# Side-chain substitutions in a minibinder against a plant ClpS domain

A methionine lies among valines, an arginine and several acidic and amide side chains on a helical surface of the target, the ClpS core domain-containing adaptor protein from flowering plants (Mesangiospermae). A 79-residue helical minibinder was modelled against this surface. None of the binders was made or assayed, so all structures and binding effects are computed predictions.

Target sequence: MHSSPPRNLQYQDRRKSQKRKSKKMAPPYRVILHNDNFNKREYVVQVLMKVIPGMTVDNAVNIMQEAHINGLAVVIVCAQADAEQHCMQLRGNGLLSSVEPDGGGC

Starting binder sequence: QNRRRSRRERRRRFYRMAFIILILLQQLAEENPDAAPAAERVRSILDRADDEDPPTEEEAEELFQAAASMIMSFLRRHA

Folding the sequences together gives this model.
């Protein structure tokens, strides 16, 4: 971590020539919603529908219930840039959210 | 009604429908102020039922009436 930038072309070769690369598929990241004790449940649903593209009310209610029951729920799996944007928007609306790599196995 | 587990599943479905009704009523209330009291009533019911306690029979009937009114309003606009 003392030398952050990738400086050599070997990193590019590794990424370019290895295994199966999908030009259409970026590495997936998952947006997590954490349970909180301050927001009303309908507000959590409203924010999910406002922020997450294609979010149905049924899915948003399920996510809210899962976070309430299990402490956390996966909101959406998408590319890193989109996931970070969604997390920022959720946090900007007062929800507890985080982003993490989607374990490679989805 | 045959199983205690299916009662828990029915409760989850009921809440799901109730939150759907609330969200749609709130959207309708932006165009039709007459829908605002119904939206407020559904919100109040869900606030009270939020804690392990299911809605009372009276509250469930109010939710059903709100849903029916909302559906009739939608059908008229799209018919």

In the starting model, the binder's first helix lay across the site. Its Phe19 rested against target Arg41, Glu42, Val61 and Met64, and its Ile23 against target Val45, Gln46 and Val57. Binder Arg12, Arg16 and Arg43 formed salt bridges with target Glu66, Asp58 and Glu42, respectively. Each candidate was derived from, and compared with, the best design so far, termed the incumbent. All mutations refer to the binder.

## The patch around target Val61 and Met64

Phe19Asn was computed to be unfavorable. The phenyl ring had covered target Val61 and Met64 and reached Arg41 and Glu42, whereas the asparagine variant could not be placed reliably on the target. A short, polar amide was probably a poor cover for this largely nonpolar patch.

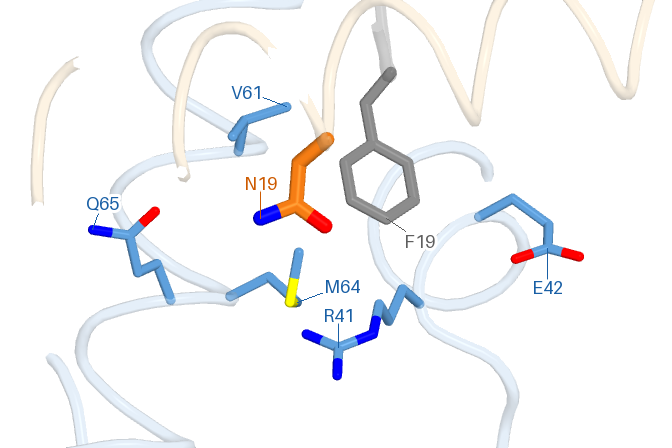
Phe19Asn beside target Arg41, Glu42, Val61 and Met64, with the old side chain in gray, the new one in orange and target residues in blue. These views use one predicted model apiece and draw its polar contacts as dashes; only those that persist from model to model count as bonds in the text.

With Phe19Tyr, predicted affinity was much higher, and this candidate became the incumbent. Tyrosine lay against the same target residues as phenylalanine. Its hydroxyl might suit the polar rim formed by target Arg41 and Glu42, but no new hydrogen bond appeared, and the contacts did not account for the size of the gain.

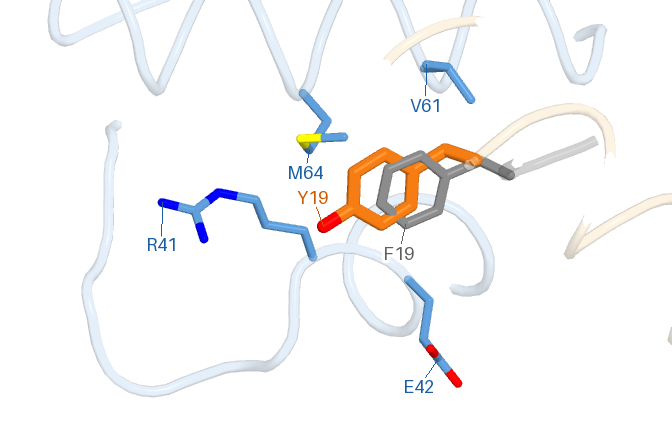
Phe19Tyr with target Arg41, Glu42, Val61 and Met64.

## The target surface from Val57 to Ile69

Arg12Tyr+Arg16Trp+Leu22Trp greatly reduced predicted binding. In the incumbent, binder Arg12 paired with target Glu66, Arg16 hydrogen-bonded to target Asn62, and Leu22 leaned on target Glu42. The variant had no dependable bound arrangement. The bulky rings may have crowded the interface, although their individual effects could not be separated.

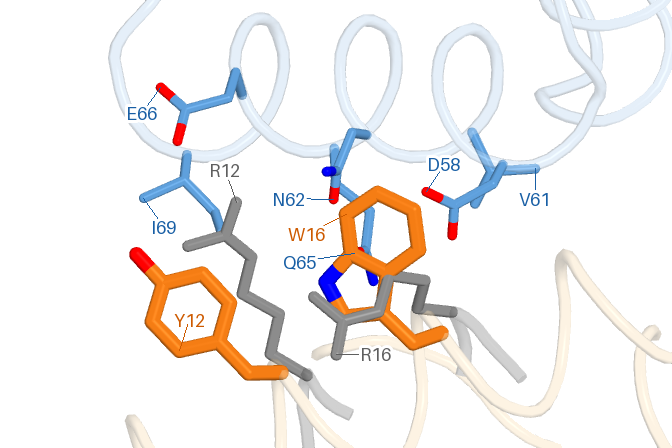
Arg16Trp and Arg12Tyr, superposed on the incumbent's pose, with target Asp58, Val61, Asn62, Gln65, Glu66 and Ile69.

Arg16Lys+Ile23Val improved predicted binding, and both mutations were carried forward. Binder Lys16 kept the arginine's contact with target Val61 and its hydrogen bond to Asn62, and added a salt bridge to Asp58. The smaller Val23 still met target Val45, Gln46 and Val57 and now touched Glu42 as well, perhaps because the helix sat closer. Either mutation could have supplied the gain.

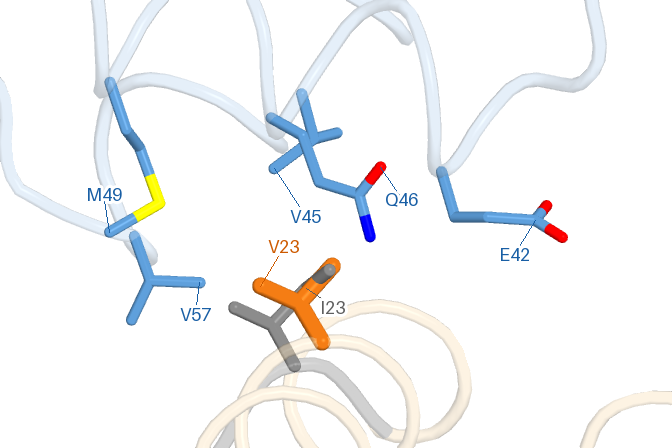
Ile23Val with target Glu42, Val45, Gln46, Met49 and Val57.

Predicted affinity was much lower for Arg12Tyr+Ile20Arg. Binder Tyr12 touched target Gln65 and Ile69 and hydrogen-bonded to Glu66, but lacked the arginine's backbone hydrogen bond with Gln65. Binder Ile20 had covered target Val57 and Val61. Arg20 gave up Val61 and paired with target Asp58, while binder Lys16 lost its own bridge to that aspartate. Nonpolar contact thus appeared to have been spent on merely relocating a salt bridge.

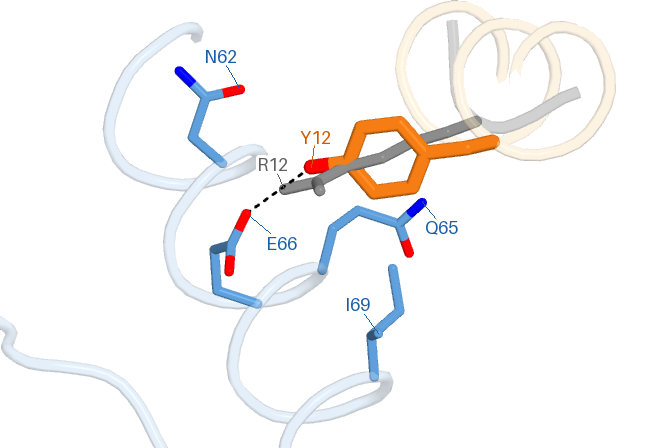
Arg12Tyr with target Asn62, Gln65, Glu66 and Ile69.

Arg12Tyr alone left predicted binding essentially unchanged and was not adopted. The ring kept contact with target Gln65 and reached Ile69, which may have offset the lost backbone hydrogen bond with Gln65. This result pointed to Ile20Arg as the main liability in the preceding candidate.

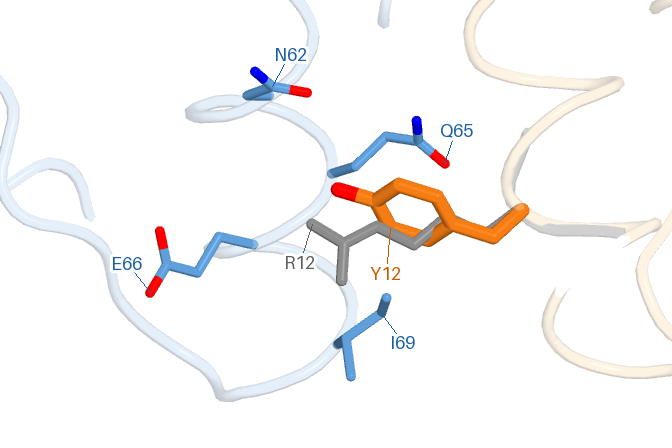
Arg12Tyr near target Asn62, Gln65, Glu66 and Ile69.

The combination Lys16Tyr+Leu22Asp+Gln26Ser was computed to be strongly unfavorable. It removed the lysine that engaged target Asp58 and Asn62 and shortened the side chain that hydrogen-bonded to target Gln46. It also put a carboxylate where leucine had touched target Glu42, which could cause repulsion. The resulting complex was too uncertain to show which change mattered most.

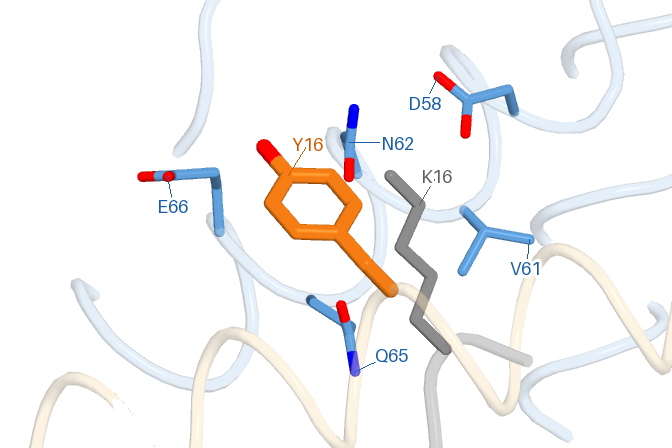
Lys16Tyr, superposed on the incumbent's pose, with target Asp58, Val61, Asn62, Gln65 and Glu66.

For Lys16Arg+Ile20Lys, predicted affinity was lower. Binder Arg16 stayed on target Val61 but exchanged the lysine's bonds with Asp58 and Asn62 for a hydrogen bond to Gln65. Binder Lys20, like Arg20 before it, paired with target Asp58 and lost Val61. The recurrence suggested that position 20 was better served by a nonpolar side chain, although the change at position 16 may have contributed.

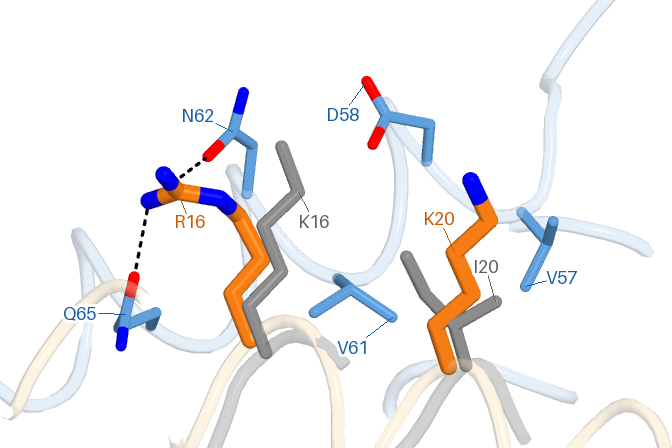
Lys16Arg and Ile20Lys with target Val57, Asp58, Val61, Asn62 and Gln65.

## The middle of the site and its margins

Predicted binding was sharply reduced by Lys16Glu+Tyr19Ile+Leu24Ala, and no reliable binding mode emerged. Glutamate brought a negative charge to a position that had paired with target Asp58, and isoleucine removed the ring over target Val61 and Met64. Both were plausible causes. Binder Leu24 had only grazed target Val57, so its truncation seemed a less likely one.

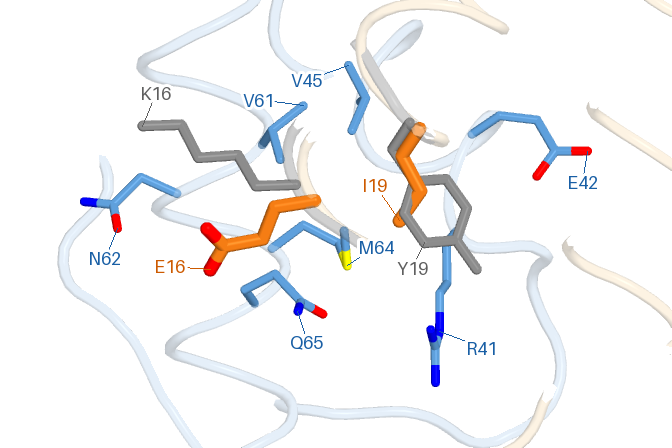
Tyr19Ile and Lys16Glu with target Arg41, Glu42, Val45, Val61, Asn62 and Met64.

Glu30Gln made no appreciable difference to predicted affinity, and the incumbent was retained. Neither side chain made lasting contact with the target, consistent with a position beyond the edge of the interface.

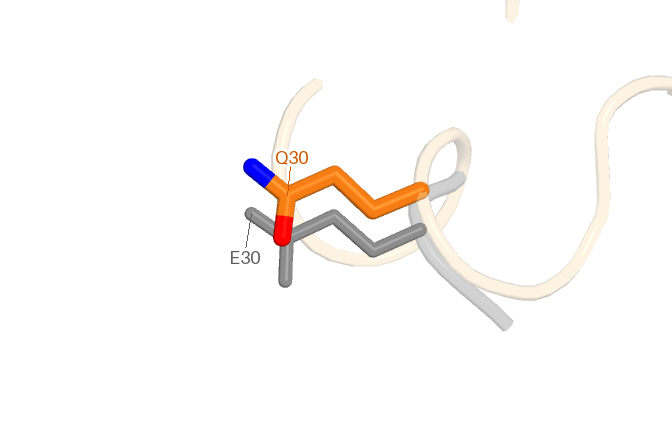
Glu30Gln, with no target residue near enough to be drawn.

Tyr19Val+Arg43Lys was computed to be unfavorable. Lys43, on the binder's second helix, preserved the salt bridge to target Glu42. Binder Val19 still touched target Arg41, Val61 and Met64 but no longer reached Glu42. Loss of the broad aromatic face was the likelier explanation, though it was not examined alone.

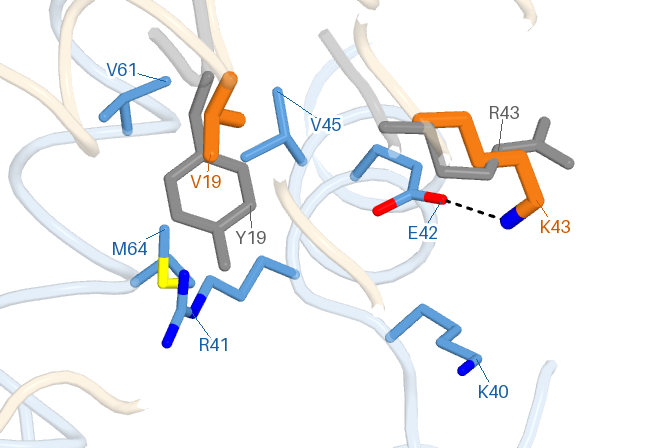
Tyr19Val and Arg43Lys with target Lys40, Arg41, Glu42, Val45, Val61 and Met64.

Predicted binding was about the same with Arg12Tyr+Tyr15Glu, and neither mutation was kept. Binder Tyr12 again traded the backbone hydrogen bond with target Gln65 for contact with Ile69. Binder Tyr15 had only brushed target Gln65, and Glu15 approached Gln65 and Arg41 just as loosely, without forming a salt bridge. Binder Tyr19 slipped away from target Glu42 at no evident cost.

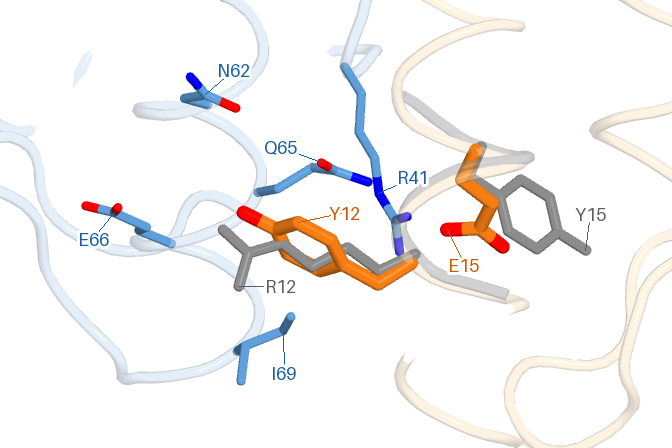
Arg12Tyr and Tyr15Glu with target Arg41, Asn62, Gln65, Glu66 and Ile69.

Arg12Tyr+Gln27Met+Ala66Pro gave higher predicted affinity and became the incumbent. This time binder Tyr12 retained the backbone hydrogen bond with target Gln65 while also touching Ile69 and hydrogen-bonding to Glu66. Binder Gln27 had skimmed target Met49, but neither Met27 nor Pro66, in the binder's third helix, made a stable target contact in this model. Because Arg12Tyr alone had been neutral, the accompanying mutations may have helped indirectly, and the gain could not be assigned to any single change.

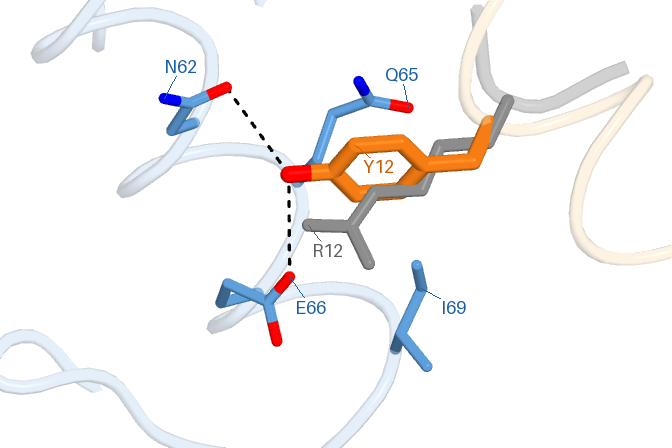
Arg12Tyr alongside target Asn62, Gln65, Glu66 and Ile69.

Tyr19Lys+Leu22Lys+Val23Met lowered predicted affinity substantially, leaving the binder's placement uncertain. Binder Lys19 would bring a charge onto the nonpolar patch and close to target Arg41, while Met23 would need more room than valine against target Val45 and Val57. Any attraction between binder Lys22 and target Glu42 was apparently insufficient to compensate.

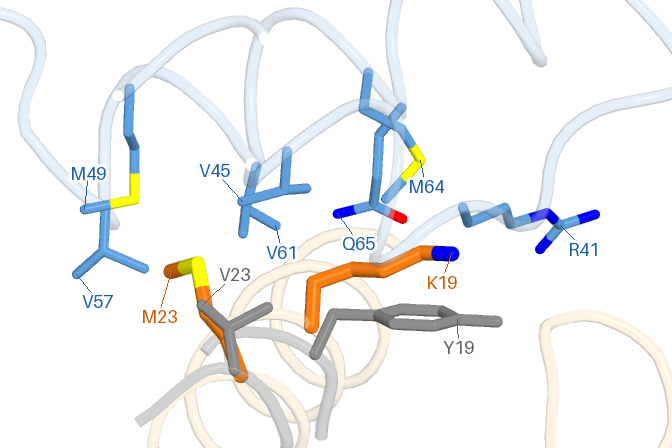
Val23Met and Tyr19Lys, superposed on the incumbent's pose, with target Arg41, Val45, Met49, Val57, Val61 and Met64.

With Tyr19Val+Gln26His, predicted binding was reduced. Binder His26 lost the glutamine's hydrogen bond to target Gln46 and remained only marginally in contact. Binder Val19 kept the tyrosine's partners and added target Glu42 and Val45, while binder Tyr15 settled against target Arg41. The wider spread of contacts did not help, and the lost ring, the lost hydrogen bond or both may have been responsible.

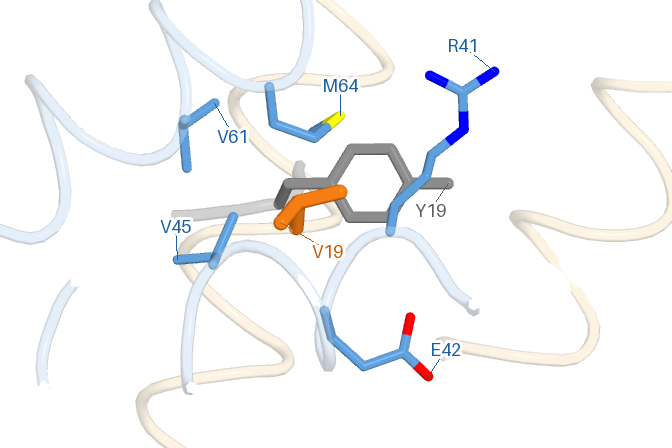
Tyr19Val with target Arg41, Glu42, Val45, Val61 and Met64.

The single mutation Tyr19Glu was computed to be highly unfavorable and yielded no trustworthy complex. Although target Arg41 offered a possible charge partner, the carboxylate would also lie near Glu42 and against Val61 and Met64. As with asparagine, a polar side chain appeared unable to stand in for the ring.

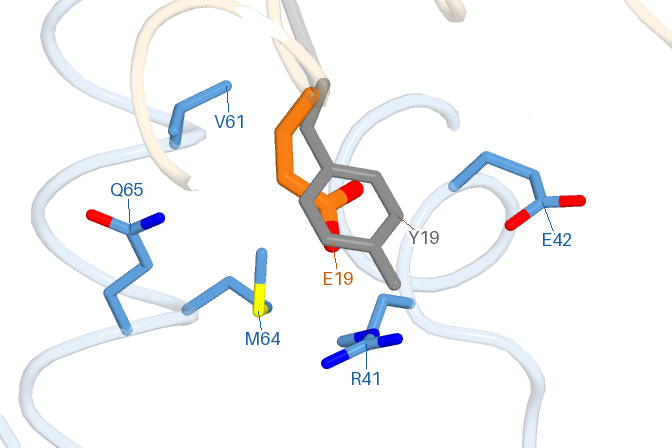
Tyr19Glu with target Arg41, Glu42, Val61, Met64 and Gln65.

## The polar rim and the groove beside target Val45

Lys16Gln improved predicted binding and was carried forward. Glutamine kept the contact with target Val61 and the hydrogen bond to Asn62 but gave up the salt bridge to Asp58, against which binder Ile20 now rested. The bridge was therefore dispensable here. A neutral amide may have satisfied Asn62 at a smaller cost in lost hydration than a charged amine.

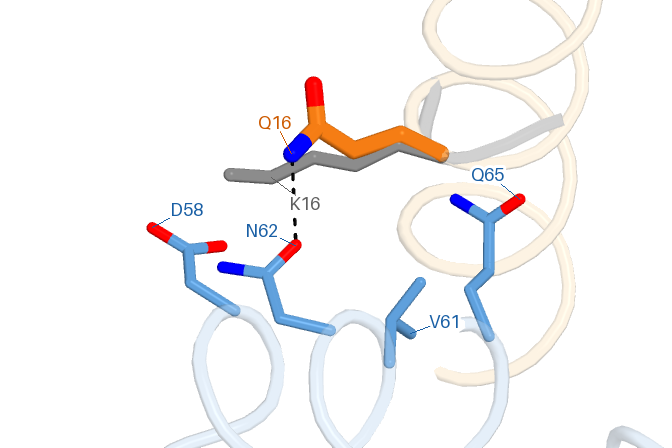
Lys16Gln with target Asp58, Val61, Asn62 and Gln65.

Predicted affinity was lower after Tyr12His. Histidine preserved the contact and backbone hydrogen bond with target Gln65 but lost both Ile69 and the hydrogen bond to Glu66. The shorter side chain presumably could not span this end of the site.

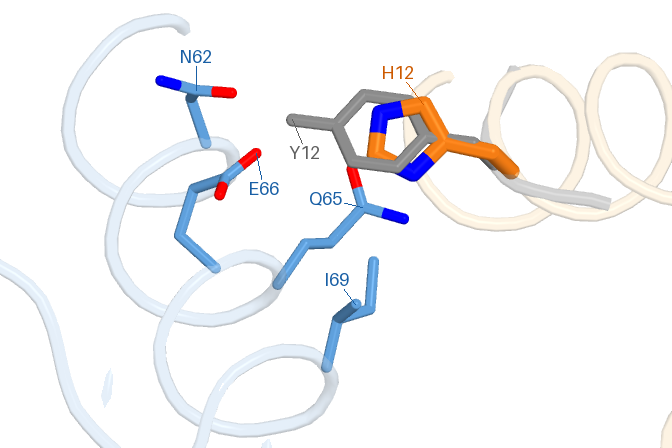
Tyr12His with target Asn62, Gln65, Glu66 and Ile69.

Gln16Met+Val23Phe+Met27Pro markedly reduced predicted binding, and its position on the target was unresolved. Binder Met16 could not reproduce the amide's hydrogen bond to target Asn62, and Phe23 was probably too large for the space between target Val45 and Val57. Pro27 replaced a methionine that touched target Met49 in the incumbent's model, and it may also have distorted the binding helix. These effects were not separable.

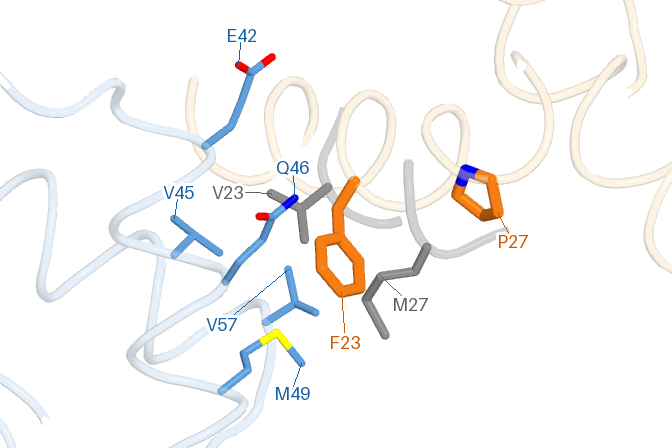
Val23Phe and Met27Pro with target Glu42, Val45, Gln46, Met49 and Val57.

## What the predictions favored at this site

The best design overall was the Lys16Gln candidate, which differed from the start by Arg12Tyr+Arg16Gln+Phe19Tyr+Ile23Val+Gln27Met+Ala66Pro. Its predicted affinity was much higher than that of the starting binder, and its interface was modelled with confidence.

Final binder sequence: QNRRRSRRERRYRFYQMAYIILVLLQMLAEENPDAAPAAERVRSILDRADDEDPPTEEEAEELFQPAASMIMSFLRRHA

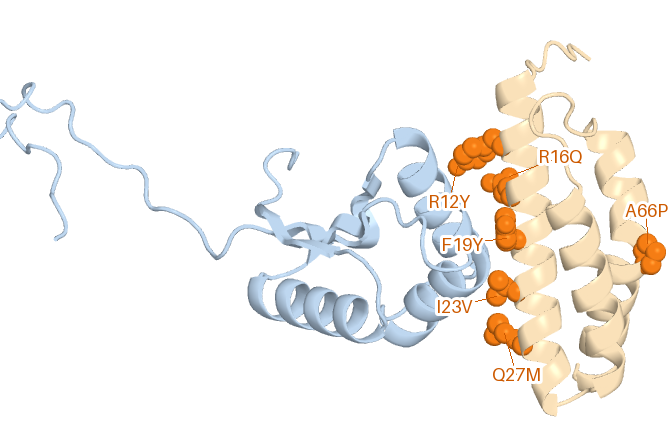
The final complex, with the target in pale blue, the binder in pale orange and side chains that differ from the start as orange spheres.

The predictions favored an aromatic side chain, preferably tyrosine, at binder position 19, covering target Val61 and Met64 beside Arg41 and Glu42. Next to it they favored compact aliphatic residues: Ile20 over target Val57 and Val61, and Val23 against target Val45 and Val57. At the polar rim, glutamine at position 16 hydrogen-bonded to target Asn62 and outperformed lysine. Tyrosine at position 12 spanned target Gln65, Glu66 and Ile69 better than histidine, although alone it offered no advantage over arginine. The best design also kept binder Gln26 bonded to target Gln46, with Leu22 and Arg43 engaging target Glu42, and Leu24 and Met27 touching target Val57 and Met49, respectively.

The clearest changes to avoid were small polar or charged residues at position 19, followed by basic residues at position 20. Large side chains at position 23, aromatic ones at position 16 and proline within the binding helix also appeared only in candidates with much lower predicted affinity, though always alongside other mutations. Overall, the predictions favored close cover of the target's nonpolar center, bordered by hydrogen bonds, over the pursuit of additional salt bridges.